Substitutions in a minibinder against a bacterial DUF1993 protein

A glutamate on a helix of the target, a bacterial DUF1993 domain-containing protein, is the hub of this site: the 79-residue starting minibinder meets it with salt bridges, hydrogen bonding and aromatic packing. All structures and outcomes here are computed, and experiments might tell a different story.

Target sequence: MSITLYEASVPALNRMLRSLGHLLQQGALHAQREGLRPGALLEKRLAPDMFPLARQVEIVVSGAKGCGARLSGRLAPEDTSWELAVFNRGDTASFGPLPTSFEQLQGLVEEALVQLRSLSPGEIAAGPTSISVAKRGEVRHFETHSFVLDYVLPNLYFHVTVVYALLRAAGVPLGKKDFEGAPAYRLQVTPLRQD

Starting binder: GFNLREFQKSEEFRLFLERLAEDYEEYRALQREDPEYAEDVKDYYSPEGLFYRLKFFIVNHAEKALGGKKVTFEEILRQ

A model of the two together, with the target as the first chain:
Amino acid sequence: MSITLYEASVPALNRMLRSLGHLLQQGALHAQREGLRPGALLEKRLAPDMFPLARQVEIVVSGAKGCGARLSGRLAPEDTSWELAVFNRGDTASFGPLPTSFEQLQGLVEEALVQLRSLSPGEIAAGPTSISVAKRGEVRHFETHSFVLDYVLPNLYFHVTVVYALLRAAGVPLGKKDFEGAPAYRLQVTPLRQD
Amino acid sequence: GFNLREFQKSEEFRLFLERLAEDYEEYRALQREDPEYAEDVKDYYSPEGLFYRLKFFIVNHAEKALGGKKVTFEEILRQ
């Protein structure tokens, strides 16, 4: 069985970004209903040494955009912009000002979705067969399929899960399907022993 | 400055509108195929949810073009 690089990357990135957009909307509505300032949610962390919710969203957004830019060959290997970083930041000095509203974060998500839509299957198929990512005195070299499957996607799922967990712990009424997105299956009802 | 009429002509805006249209068609299909999930995600995919996303997309681009200056959607419409 074969799957193209596009089929393994862009649909998965889109799916998680759409889920993130939905999670953020639920967070915003919760904050409004509870009379919370946006900072009450956006600055929450799972642990003191983990990035706050707003940064987690930025990491997802930059990782998705940076993945697409690298797969298509649009980005120079030595690019160090924080807007296109692929999970290779070490501290807060590698970010811009902290976003202060759900509206700002939602706008970032929407921008990322638009940029991914600008990528064609042909462009990604013609892209580099290896990816190099710099990080603090080292360079990581990937075969492109491993970059997607073994590095980008695991990081993407990790950071979206942290956003989910922070919102859920804050009382936002979320379940697993809010993370997963639209069912990837079709339903077929079969005779089963029921309660 | 930021000019809404010029932004509306951009490829970025066209791609955004195409994505919103696709999201809405998927939402309509979900309403038929998985109405419980469709209800769960309506705040993001219903016409009202899509309008919020449109506003935030436009405001985000306006603020970037203005060097980070905060603007409201109402202020942008008054241009």

That glutamate is Glu110. Each round is compared with the reference, the best design so far, beginning with the starting binder.

Round 1. What happens with D23M+F56H?

Prediction: The modelled interface deteriorates sharply, and the variant cannot be placed reliably. Methionine cannot supply the salt bridge from binder Asp23 to target Arg18, and histidine is more polar than binder Phe56, which rests against target Glu103 and Gln106. Either change could be responsible.

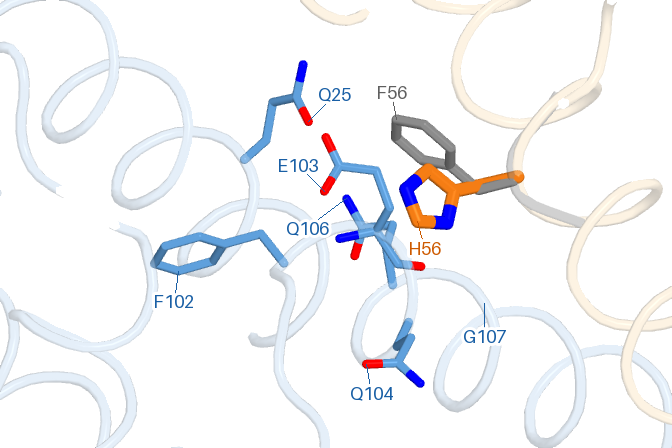
F56H overlaid on the reference pose near target Glu103 and Gln106, with the old side chain gray, the new one orange and target residues blue. These views use one predicted model apiece and draw its polar contacts as dashes; only those that persist from model to model count as bonds in the text.

Round 2. How does D34V, in a binder loop, fare?

Prediction: The modelled interface improves, and this variant becomes the reference. Aspartate only grazes target Pro183, whereas valine packs against it, plausibly a better match for the nonpolar ring. Binder Asp40 also gains a salt bridge to target Lys177.

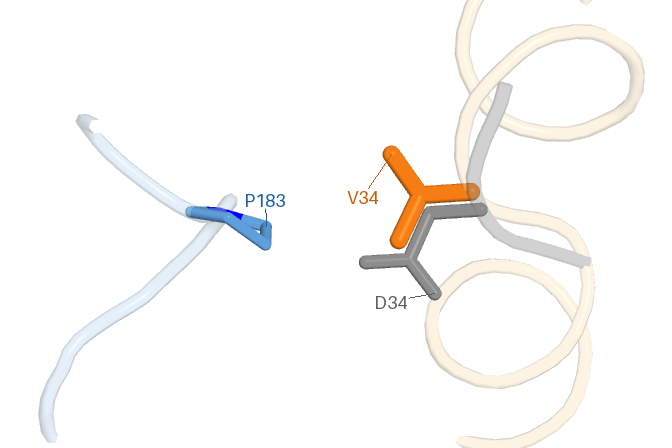
D34V beside target Pro183.

Round 3. What follows from D23W+D40Q?

Prediction: The pair is predicted to be severely damaging, leaving no dependable pose. The two binder aspartates pair with target Arg18 and Lys177, respectively. Both replacements are neutral, so lost charge pairing is a likely cause, perhaps compounded by tryptophan's bulk.

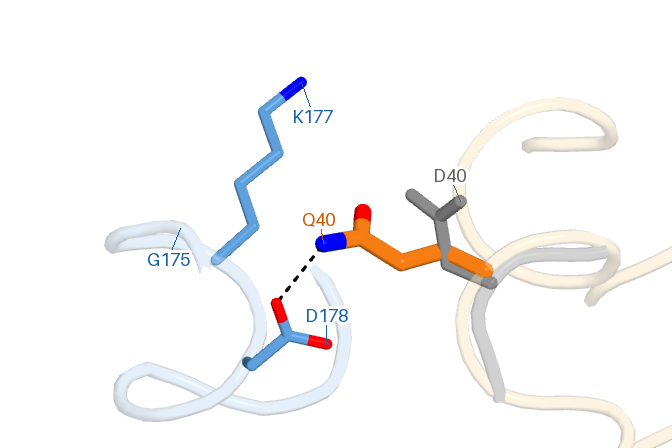
D40Q with target Gly175, Lys177 and Asp178.

Round 4. What does E18D+N60G do?

Prediction: Predicted binding is much weaker. Shortened to aspartate, binder Glu18 loses its salt bridge and hardly reaches target Arg117. Glycine drops the hydrogen bond from binder Asn60 to the backbone of target Glu103 and may loosen the binder's fourth helix. The effects cannot be separated.

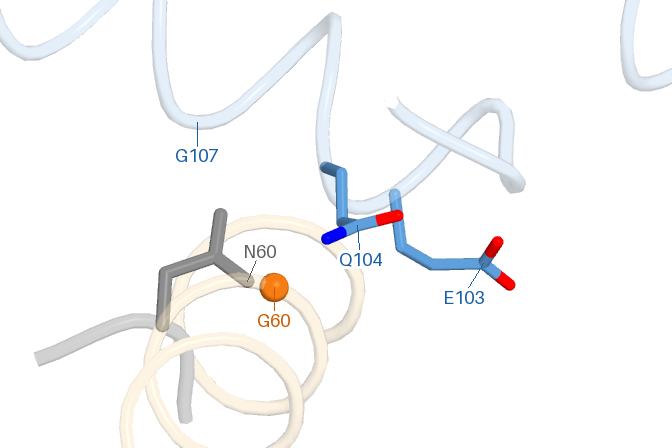
N60G with target Glu103, Gln104 and Gly107.

Round 5. And Y37T, in the binder's third helix?

Prediction: Predicted binding is greatly reduced, with no trustworthy pose. Binder Tyr37 lies across target Gly181, Ala182 and Pro183 and hydrogen bonds to the Ala182 backbone. Threonine also has a hydroxyl, but probably lacks the reach and breadth to hold this loop.

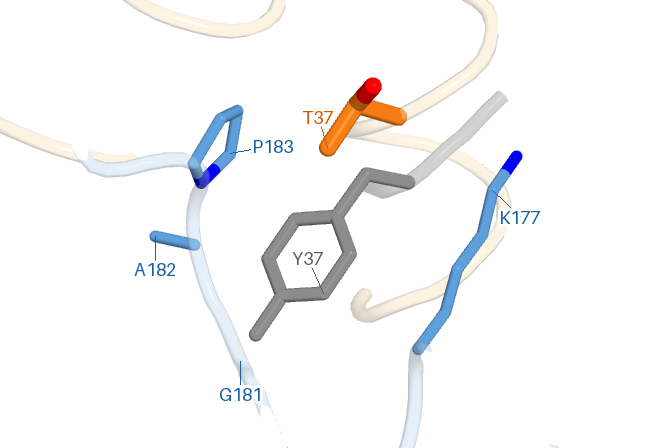
Y37T with target Gly181, Ala182 and Pro183.

Round 6. What should we expect of D23R+Y52G?

Prediction: The modelled interface deteriorates badly, and the binder's placement is uncertain. Arginine puts a positive charge where binder Asp23 pairs with target Arg18, which suggests repulsion. Glycine removes binder Tyr52's packing against target Gln25 and its hydrogen bond to target Glu103, so neither substitution is isolated.

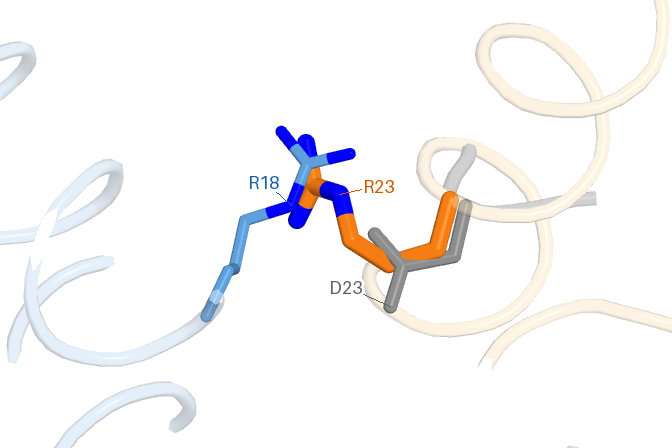
D23R overlaid on the reference pose beside target Arg18.

Round 7. Where does Y52N lead?

Prediction: Predicted binding is much stronger, and Y52N joins D34V in the reference. Asparagine, in the binder's fourth helix, gives up tyrosine's hydrogen bond to target Glu103 and only brushes target Gln25. Binder Tyr44 gains packing against target Arg18, but other contacts vanish and like charges draw closer. The contacts do not explain so large a gain.

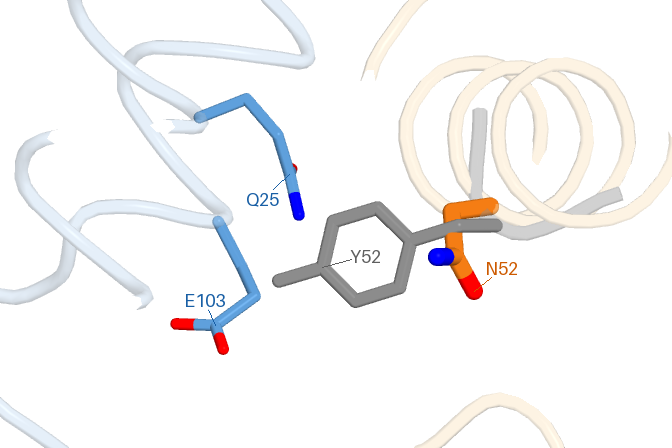
Y52N with target Gln25 and Glu103.

Round 8. How about D40W?

Prediction: This substitution is predicted to be damaging. Tryptophan still lies against target Lys177 but cannot form aspartate's salt bridge. Charge pairing appears to count for more than bulk at this spot on the binder's third helix.

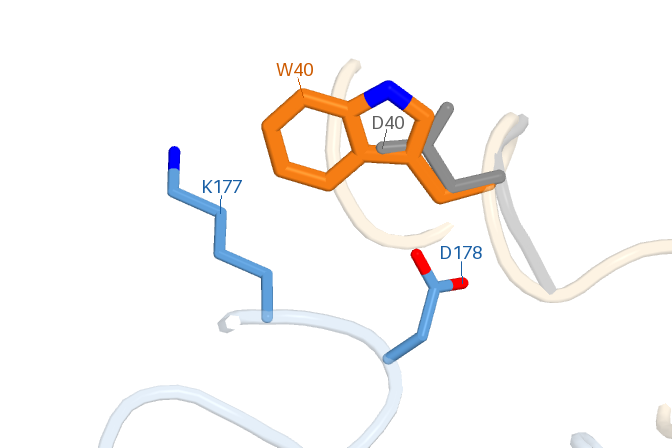
D40W with target Lys177 and Asp178.

Round 9. What comes of F56D+K64Y?

Prediction: Predicted binding is far weaker, and no convincing complex emerges. Aspartate replaces the ring of binder Phe56 with a negative charge near target Glu103, while tyrosine cannot reproduce the salt bridge from binder Lys64 to target Glu111. Both may suit this acidic helix poorly.

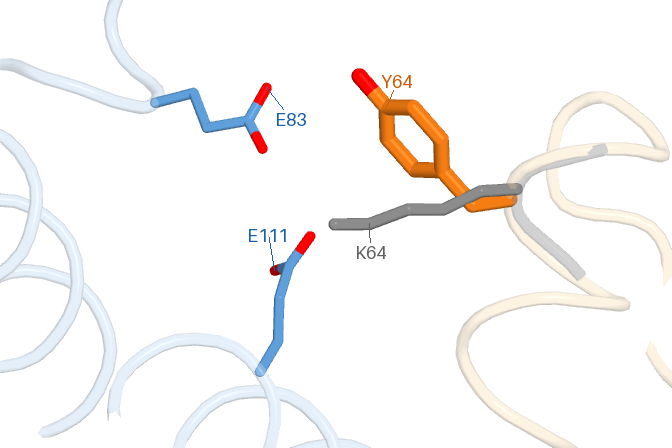
K64Y overlaid on the reference pose near target Glu83 and Glu111.

Round 10. What is the effect of E12L, in the binder's second helix?

Prediction: The modelled interface deteriorates. Locally the exchange looks attractive, since leucine removes a like charge near target Glu111 and packs against target Val114. However, among other shifts, binder Leu15 loses its packing against target Arg117 and Ser118, as does binder Glu18 against Arg117. These losses may outweigh the gains.

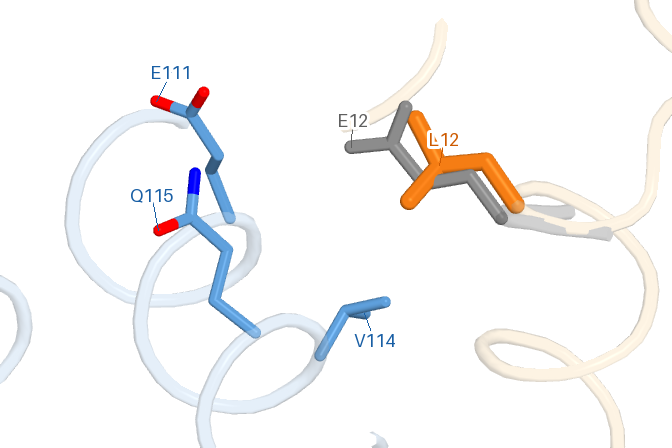
E12L with target Glu111, Val114 and Gln115.

Round 11. How does F16R+D43Y compare?

Prediction: The combination is predicted to be highly damaging, and the pose is unresolved. In the reference, binder Phe16 covers target Glu110 and Val114, while binder Asp43 hydrogen bonds to target Gln26 and touches Leu29. Burying arginine's charge against valine could be costly, although this round alone cannot assign blame.

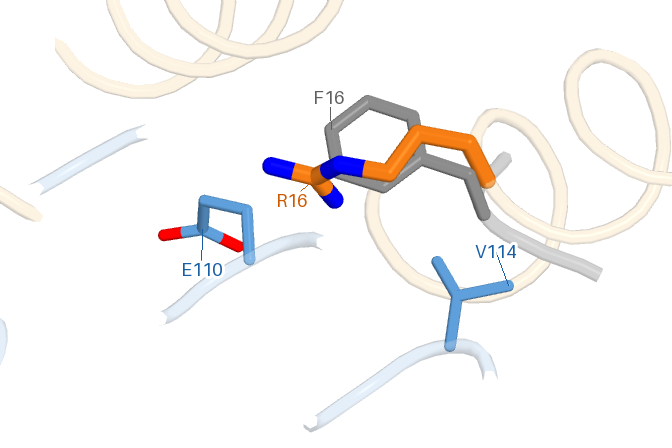
F16R with target Glu110 and Val114.

Round 12. What about F16M+D40R?

Prediction: The pair is predicted to be advantageous, and both substitutions enter the reference. Methionine preserves phenylalanine's packing against target Glu110 and Val114. Arginine trades aspartate's salt bridge to target Lys177 for one to neighboring Asp178. Binder Leu15 also regains contact with target Val114, and binder Arg19 bridges to target Glu110. Neither substitution can be credited alone.

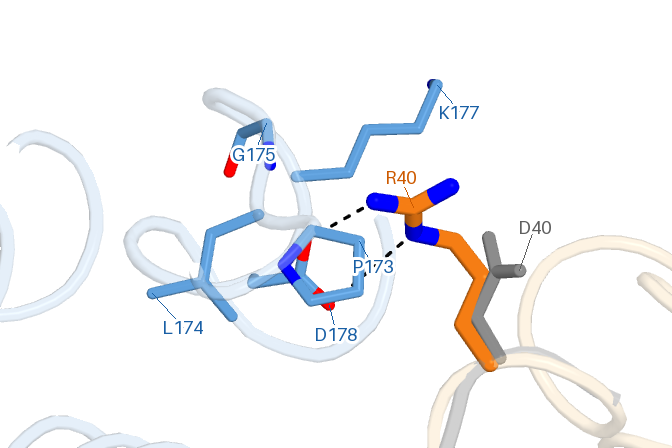
D40R with target Gly175, Lys177 and Asp178.

Round 13. What does E22D+D43Y bring?

Prediction: Predicted binding is essentially unchanged, so the reference stays. Binder Asp22 retains glutamate's salt bridge to target Arg117. Binder Tyr43 loses the hydrogen bond to target Gln26 but lies against Gln25 and Leu29. Its acceptance here suggests that F16R is the main problem in round 11.

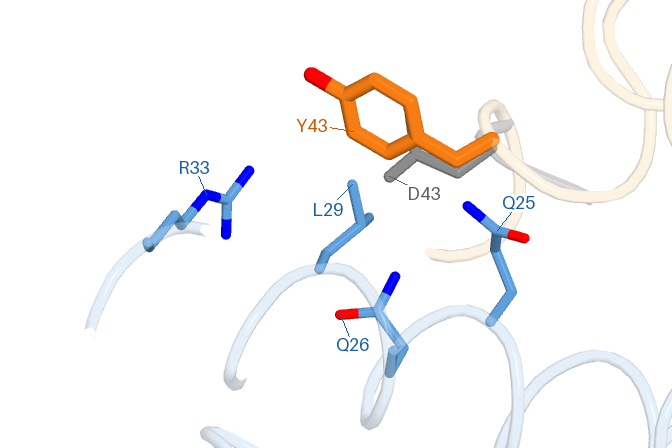
D43Y with target Gln25, Gln26 and Leu29.

Round 14. How does N52Q turn out?

Prediction: It is predicted to be tolerated, faring about as well as the reference without replacing it. Neither amide keeps a lasting contact with the target, which may be why the extra length matters little.

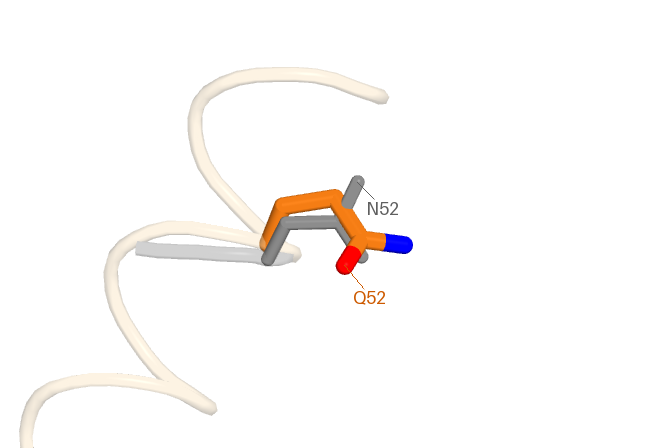
N52Q, with no target residue near enough to draw.

Round 15. What happens with R40Y+Y44H?

Prediction: Predicted binding is reduced. Binder Tyr40 packs against target Lys177 and Asp178, but a hydrogen bond replaces the salt bridge to Asp178. Binder His44 still touches target Gly21 and His22, yet loses tyrosine's packing against target Arg18 and its hydrogen bond to Glu110. Either substitution may contribute.

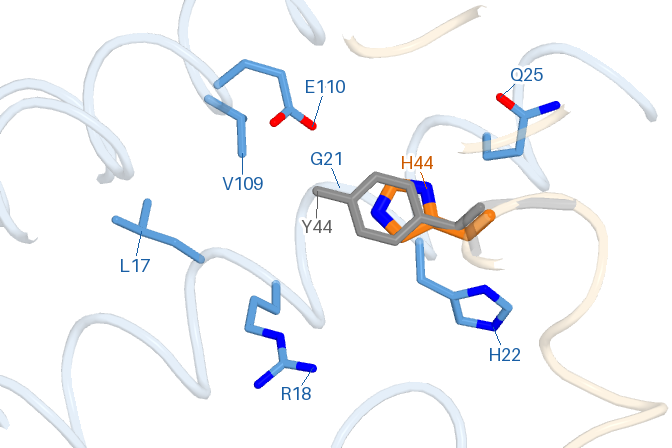
Y44H with target Arg18, Gly21, His22 and Glu110.

The best design overall is that of round 12, carrying F16M+D34V+D40R+Y52N. Its predicted binding is much stronger than the starting binder's, and its interface is modelled with confidence.

Final binder: GFNLREFQKSEEFRLMLERLAEDYEEYRALQREVPEYAERVKDYYSPEGLFNRLKFFIVNHAEKALGGKKVTFEEILRQ

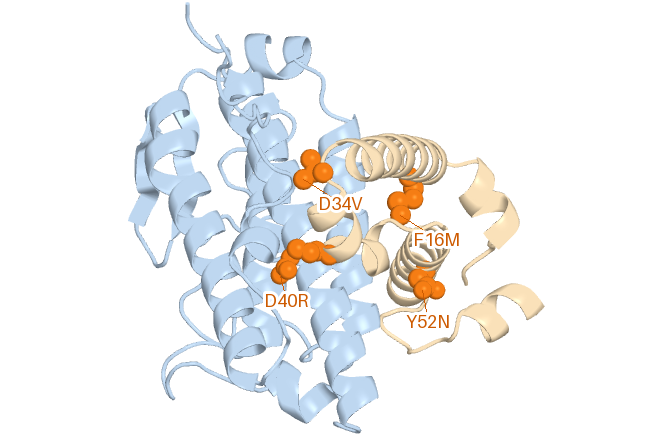
The final complex, with the target pale blue, the binder pale orange and side chains that differ from the start as orange spheres.

What, then, does this target want? Around target Glu110 and Val114, the predictions favor a binder with nonpolar side chains at 15, 16 and 57, alongside Arg19, Arg53 and Tyr44 as polar partners for the glutamate. The favored binder also keeps Phe56 and Lys64 along that target helix, with acids at 18 and 22 facing target Arg117 and at 23 and 26 facing target Arg18. Much of this rests on modelled contacts or paired substitutions.

Single substitutions speak more directly. The predictions favor binder Tyr37 and Val34 against the target loop around Pro183, an amide over tyrosine at 52, and a charge at 40 that can pair with target Lys177 or, in the company of F16M, with Asp178. They disfavor threonine at 37, tryptophan at 40 and leucine at 12. More tentatively, they argue against removing the acid at 23, shortening the one at 18, or placing a charge at 16 or 56.